Scientist: The target is a carbohydrate-binding protein from an unclassified Streptomyces, possibly just one domain of it: MTRAENFDDYGAISLVDESKASGTAVSATADGAWLKFTDARLITGASTVTARLAGAAGTLQVRPGSPTGRLLGTAHFDGTSSPYSYDTVTAPLTGAAKGVRNVCLVLSKGLRLSTFNLGPVSGG

The starting minibinder is: QARRIRKPRDRDYVTLQGMSPEETARRLAEGPEPAQRHFATRAEAVAFADELEAQAAARRLPVILFVATDYYPDEPEPSYRVLMHPLRR

Backbone model:
Amino acid sequence: MTRAENFDDYGAISLVDESKASGTAVSATADGAWLKFTDARLITGASTVTARLAGAAGTLQVRPGSPTGRLLGTAHFDGTSSPYSYDTVTAPLTGAAKGVRNVCLVLSKGLRLSTFNLGPVSGG
Amino acid sequence: QARRIRKPRDRDYVTLQGMSPEETARRLAEGPEPAQRHFATRAEAVAFADELEAQAAARRLPVILFVATDYYPDEPEPSYRVLMHPLRR
């Protein structure tokens, strides 16, 4: 799992505690908050996104290139009752291909993201 | 311009310095632990990522690589990491 705070670039986020004891998570301060992970090498491609989320119900979108790039997939999150209570969601990605250099995650307001993974093509 | 978010020290990554791309790929094939390597320049980080990508591809190693920019308050220049995430069942 990739830690969300290891972004290369960002917009409309803050760093928060993942738990009371330890860890870091990224909190979306507005709808359309985004993280960019650059120079990505998806050696075996990516067909899924898996995200560990807490907080408000909403969505996490995966887009190549920029926060406004074509939509590859959307993970839907039902929310949790506590900012320290995490659930994991998984969504399919379309058009994931070798050669993608930037991966952007676009978050709805109030999501807390601790870690995510871009899963390989089936049977990975 | 921009205010830069200060990143916490990453405790979940094994730091692999002093290894060739080939040695690094072999190490990543042995276990699921995410790894990192620090560089003073982005060019060095990208060059290492290119070579490691080639090694991983030759091995069909399921891994994701990223380059991260790190800002520290007392340094005028950023530093860079190659982040390495093995993908395992």

Every structure and binding outcome here is computed rather than measured.

Does the binder variant D12A show enhanced predicted affinity over the starting design?

Colleague: No, comparable, so the start remains our baseline. D12 lies in a loop and forms a salt bridge with target R3, which alanine only grazes. That charge pair seems dispensable.

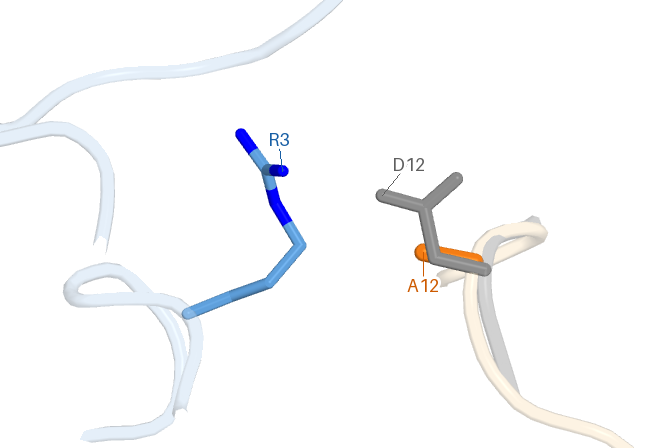
D12A beside target R3, with the old side chain gray, the new one orange and target residues blue. These views use one predicted model apiece and draw its polar contacts as dashes; a bond that most other predictions lack is treated as absent in the text.

Scientist: What does E53L do to complex formation?

Colleague: It is predicted to be strongly disfavoured. E53, in the binder's second helix, rests against target R41 and I43 and forms salt bridges with R41 and R101. With leucine, no reliable pose emerges, suggesting those arginines need an acidic partner.

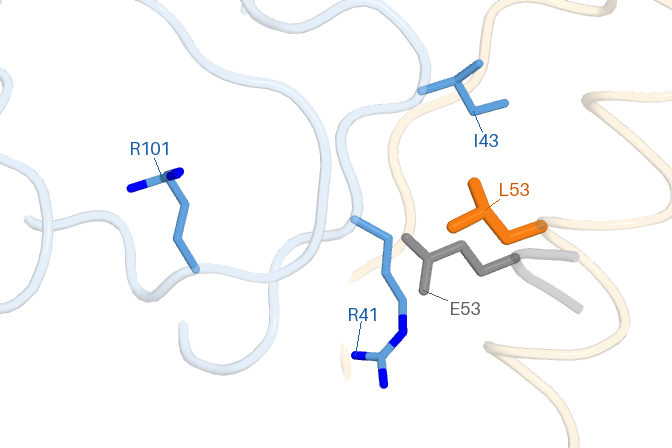
E53L with target R41, I43 and R101.

Scientist: Will the target be bound less tightly after A2P/A57R?

Colleague: No, more tightly in the prediction, and this becomes the baseline. Binder loop position 2 has no steady contact either way. On the second helix, A57 hardly reaches target I43, whereas arginine lies against it and hydrogen-bonds to its backbone. That could explain the gain, though neither mutation is tested alone.

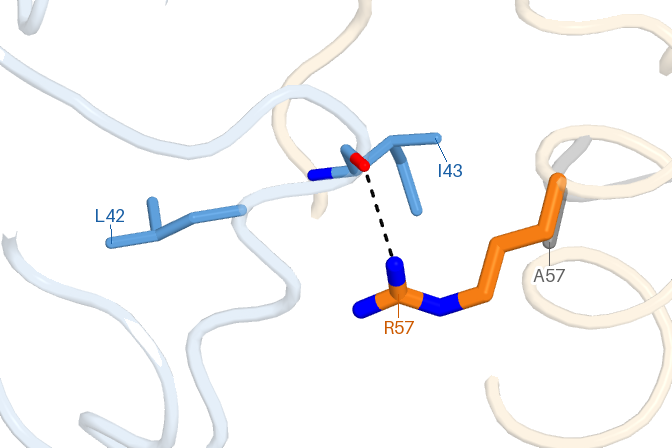
A57R with target L42 and I43.

Scientist: Is I5Y/I64M neutral for binding?

Colleague: Yes, about neutral as modelled, and it isn't kept. In the binder's loop, I5 touches target F7, Y10, I13 and L15, while tyrosine finds no stable contact. On the second strand, M64 keeps isoleucine's contacts with target L42 and L118 and adds N117. Loss and gain may offset each other.

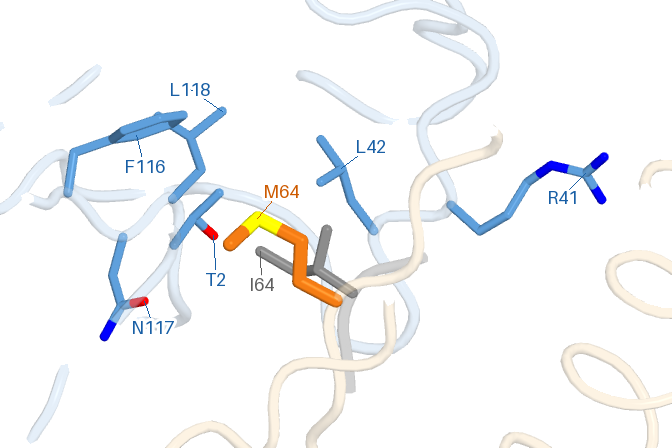
I64M with nearby target residues, including L42, N117 and L118.

Scientist: In the model, does T69A tighten or loosen the complex?

Colleague: It loosens it. On the binder's second strand, T69 hydrogen-bonds to target D8 through backbone and side chain. Alanine keeps only the backbone bond, so the hydroxyl probably matters.

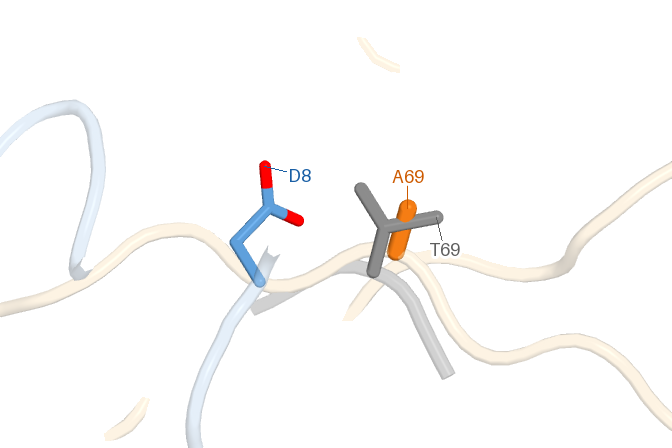
T69A with target D8.

Scientist: Does Y13F enhance predicted affinity over the baseline?

Colleague: No, it diminishes it. This binder loop tyrosine hydrogen-bonds to target N6, whereas phenylalanine merely leans against it. Binder T69 also loses a hydrogen bond to target D8. Again, a hydroxyl appears useful.

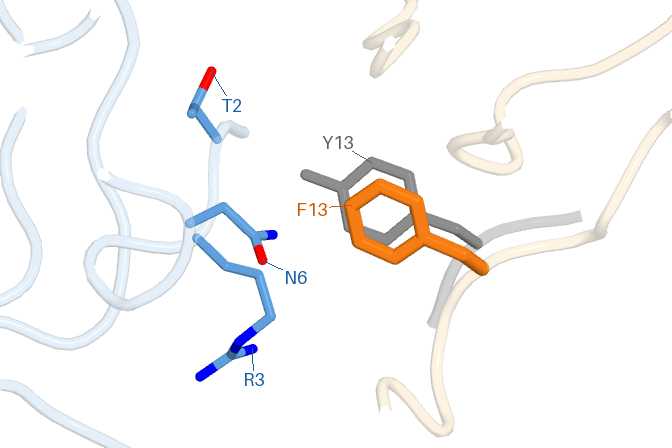
Y13F with target T2, R3 and N6.

Scientist: How should the binder mutation R3P affect complex formation?

Colleague: It is predicted to be favoured, and we carry R3P forward. The loop arginine has no steady contact in the baseline, and proline only brushes target Y10. However, binder R4 now settles against Y10, and binder Y13 hydrogen-bonds to the backbone of target R3. Proline may help by restricting the loop's shape.

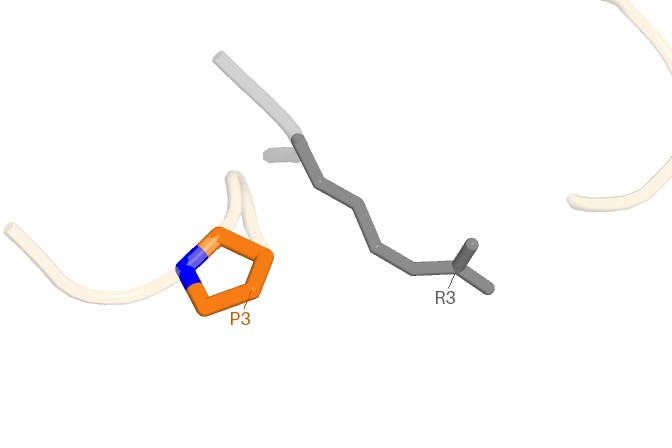
Binder R3P, with no target residue close enough to draw.

Scientist: Is the target held less tightly after A56L?

Colleague: Yes, less tightly, the model predicts. On the second helix, leucine makes fuller contact with target I43 than alanine does, but binder Y13 loses its bond to target R3's backbone. The added bulk may shift the fit.

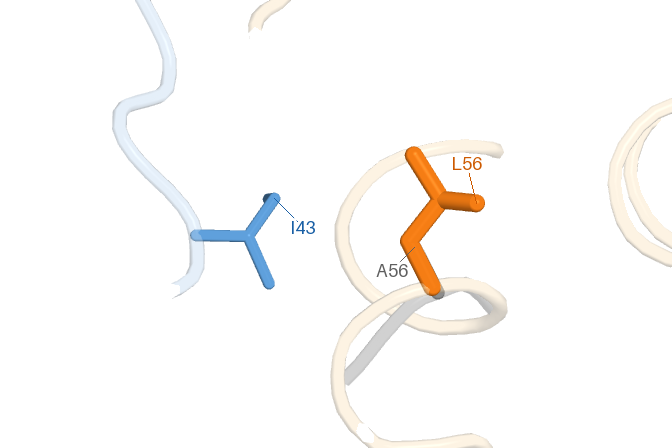
A56L with target I43.

Scientist: Is L61W a neutral change?

Colleague: No, it's predicted to be very detrimental. This binder loop leucine skims target I43 and T44, and tryptophan skims only I43. Binder Y13 again loses its bond to target R3's backbone, but the contacts hardly explain so large a drop.

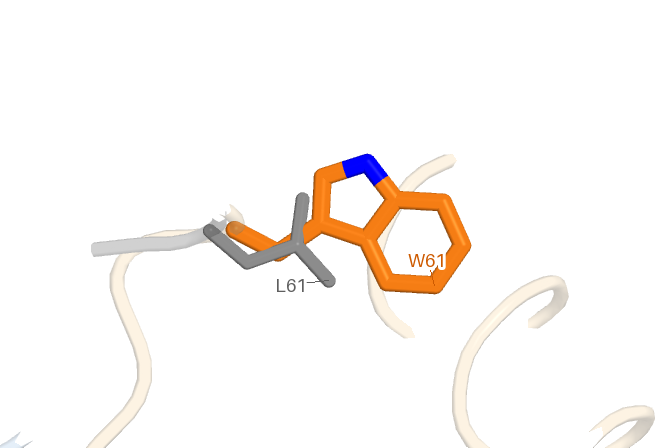
L61W, with no target residue near enough to show.

Scientist: Does P8I/D10L tighten or loosen the modelled complex?

Colleague: It loosens it greatly. In the binder's loop, P8 touches target T24, while D10 hydrogen-bonds to target N6 and sits near the like-charged E5. Neither replacement holds a contact. Binder R42 also loses its salt bridge to target D8, and binder V67 its backbone pairing with target T38. Neither mutation can be singled out.

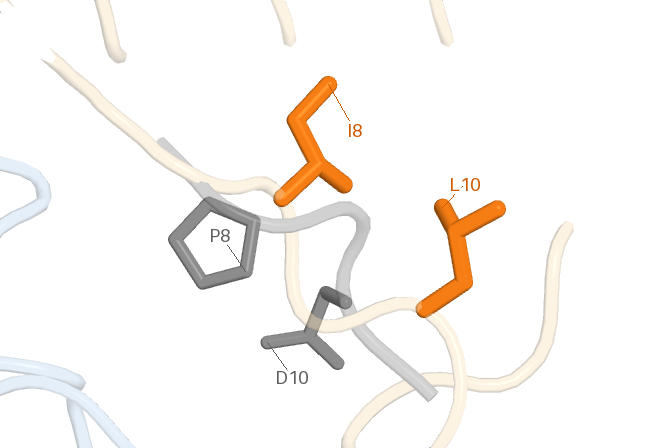
P8I/D10L, with the old binder laid onto the new pose and no target residue close enough to draw.

Scientist: Does D12G show enhanced predicted affinity?

Colleague: No, diminished. Glycine gives up the contact with target R3, and binder R42's salt bridge to target D8 goes too. Since alanine was tolerated here on the starting design, extra loop flexibility is a likelier cause than lost charge.

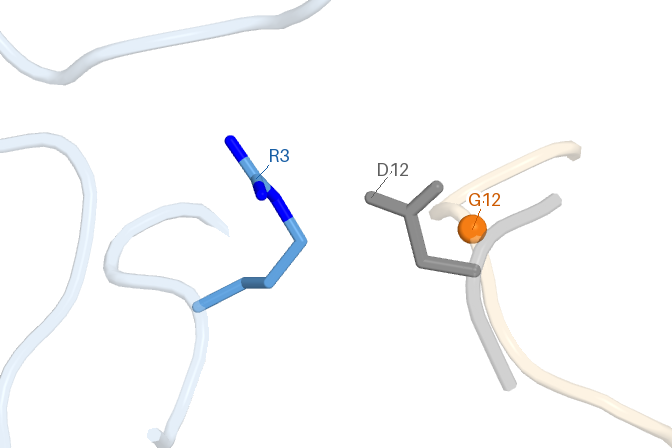
D12G with target R3.

Scientist: What is the outlook for complex formation with E53F/R57Q?

Colleague: It is predicted to be heavily disfavoured. Phenylalanine touches target R41, L42 and I43 but cannot form glutamate's salt bridges. Glutamine stays against I43 without arginine's hydrogen bond to its backbone. Either loss could matter, though the result echoes E53L.

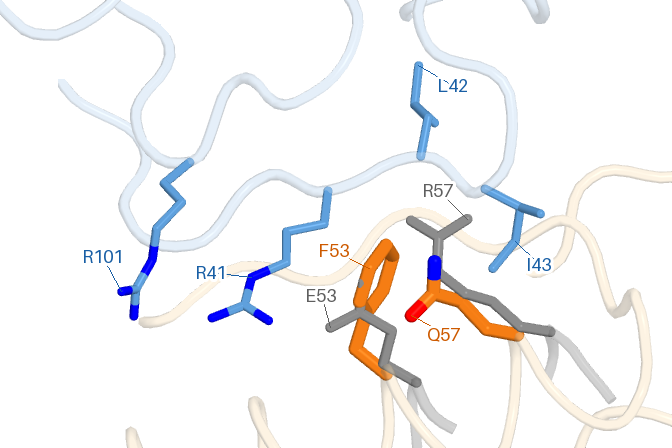
E53F/R57Q with target R41, L42, I43 and R101.

Scientist: Will V63L leave the target less tightly bound?

Colleague: Yes, that is the prediction. On the binder's second strand, valine sits against target I43. Leucine trades that for a backbone hydrogen bond with I43. Perhaps branched valine suits the strand better, but the contacts don't settle it.

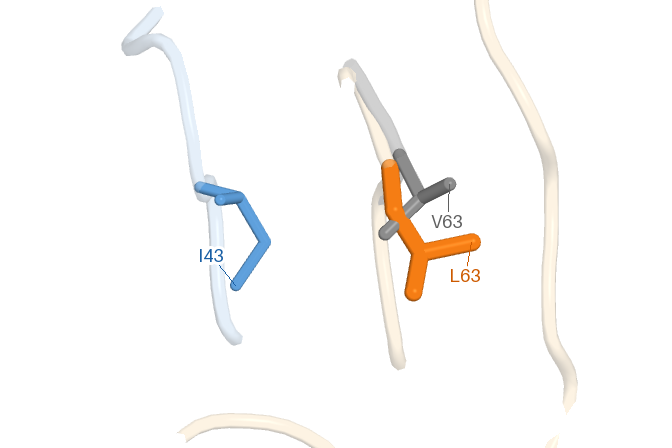
V63L with target I43.

Scientist: Is V46Y/T69K neutral as far as binding goes?

Colleague: No, it's computed to be highly detrimental. On the second helix, tyrosine meets and hydrogen-bonds to target D39, which valine scarcely reaches. But lysine loses threonine's hydrogen bonds to target D8, despite its complementary charge. That fits T69A, although the tyrosine may also contribute.

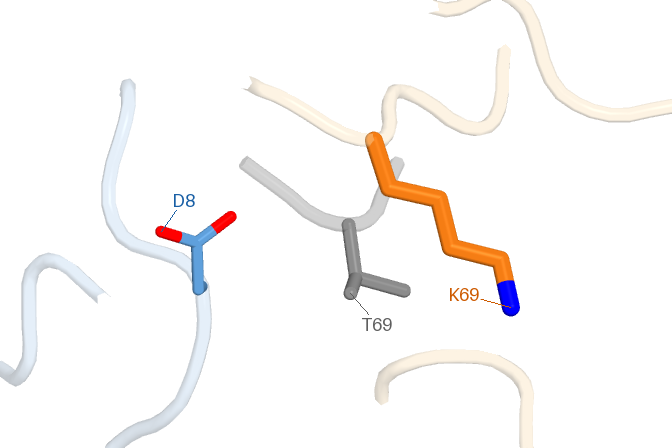
T69K with target D8.

Scientist: In the model, does D10M tighten or loosen the complex?

Colleague: It tightens it, giving a new baseline. Methionine gives up aspartate's hydrogen bond to target N6, but lies along target R3 and E5 and removes a negative charge near E5. Less repulsion and better packing probably both help. Leucine also removed that charge, but came with P8I and made no steady contact.

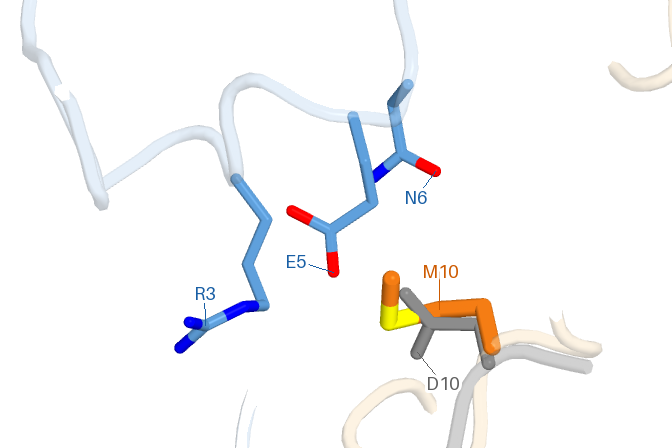
D10M with target R3, E5 and N6.

Scientist: Does R42E enhance predicted affinity?

Colleague: No, it is sharply diminished. From the binder's second helix, R42 forms salt bridges with target D8 and D39 and hydrogen-bonds to T38. With glutamate the model cannot place the binder confidently, presumably because acid now faces acid.

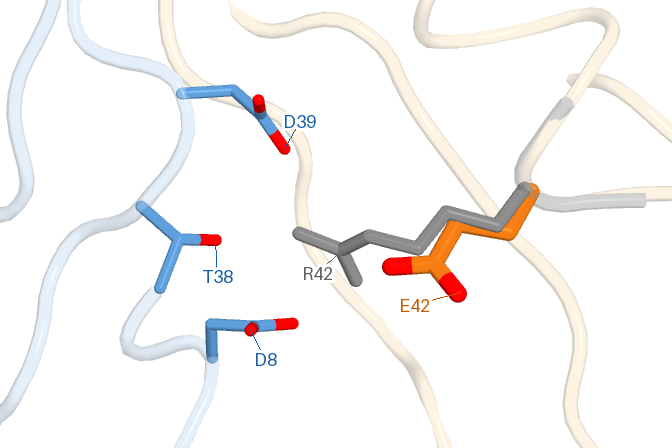
R42E laid onto the earlier design's pose, with target D8, T38 and D39.

Scientist: How does complex formation fare with A68S?

Colleague: It is predicted to be strongly disfavoured. This alanine, on the second strand, lightly touches target N6, F7 and D8. Serine adds a hydrogen bond to N6's backbone, so the contacts don't explain the drop. A hydroxyl may be costly to bury here.

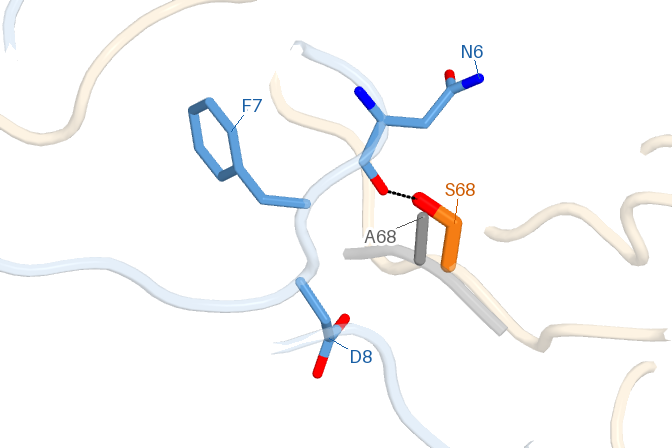
A68S with target N6, F7 and D8.

Scientist: Is the target bound less tightly after R57E/H85N?

Colleague: Yes, far less tightly in the prediction. Glutamate still touches target I43 but loses the bond to its backbone. On the binder's third strand, asparagine touches target M1 and T2 but lacks histidine's hydrogen bond to T2. Their effects can't be separated.

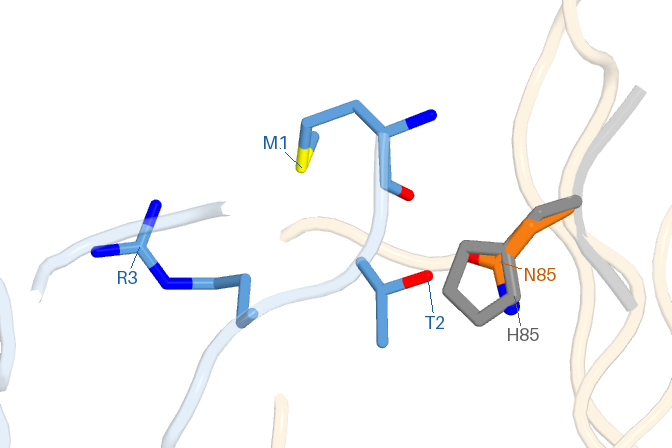
H85N with target M1, T2 and R3.

Scientist: Is V67A a neutral change?

Colleague: No, it's predicted to be severely detrimental. Alanine still touches target D39, but valine's backbone hydrogen bonds to target T38 disappear. Valine favours strand geometry, so it probably holds the binder's second strand in position to pair.

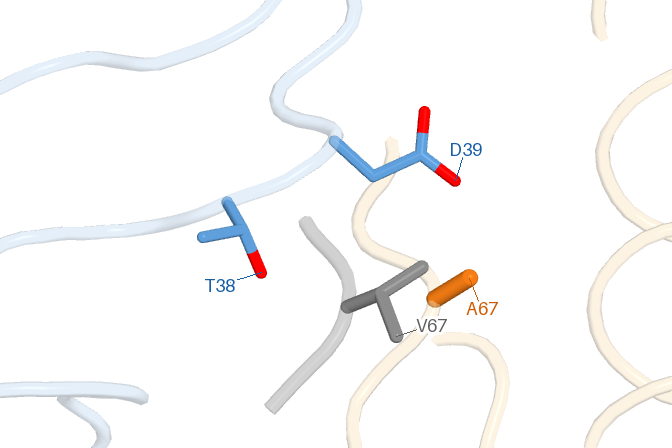
V67A with target T38 and D39.

Scientist: Which candidate is best overall?

Colleague: The one carrying A2P/R3P/D10M/A57R, predicted to bind far better than the start: QPPRIRKPRMRDYVTLQGMSPEETARRLAEGPEPAQRHFATRAEAVAFADELEAQARARRLPVILFVATDYYPDEPEPSYRVLMHPLRR

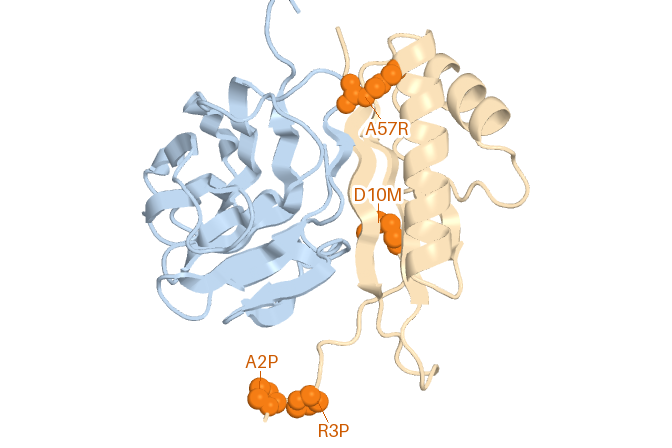
The final complex, with the target pale blue, the binder pale orange and side chains that differ from the start as orange spheres.

Scientist: So what does this target want from a binder?

Colleague: The predictions favour a strand that pairs through binder L65 and V67 with target R41 and T38, flanked by hydrophobic I64 and F66. Along it, they prefer valine at 63 and 67, alanine at 68, and threonine at 69 for target D8.

On the binder's helix, they favour complementary charges: R42 facing target D8 and D39, and E53, alongside D50, facing target R41. Arginine at 57 appears useful for reaching target I43, though it never changes alone.

In the binder's early loop, they favour proline at 3, methionine at 10 beside target E5, and Y13's hydroxyl for target N6.

They disfavour reversing the charge at binder position 42, hydrophobic replacements at 53, glycine at 12, and extra bulk at 56 or 61. An added contact alone doesn't guarantee better predicted binding.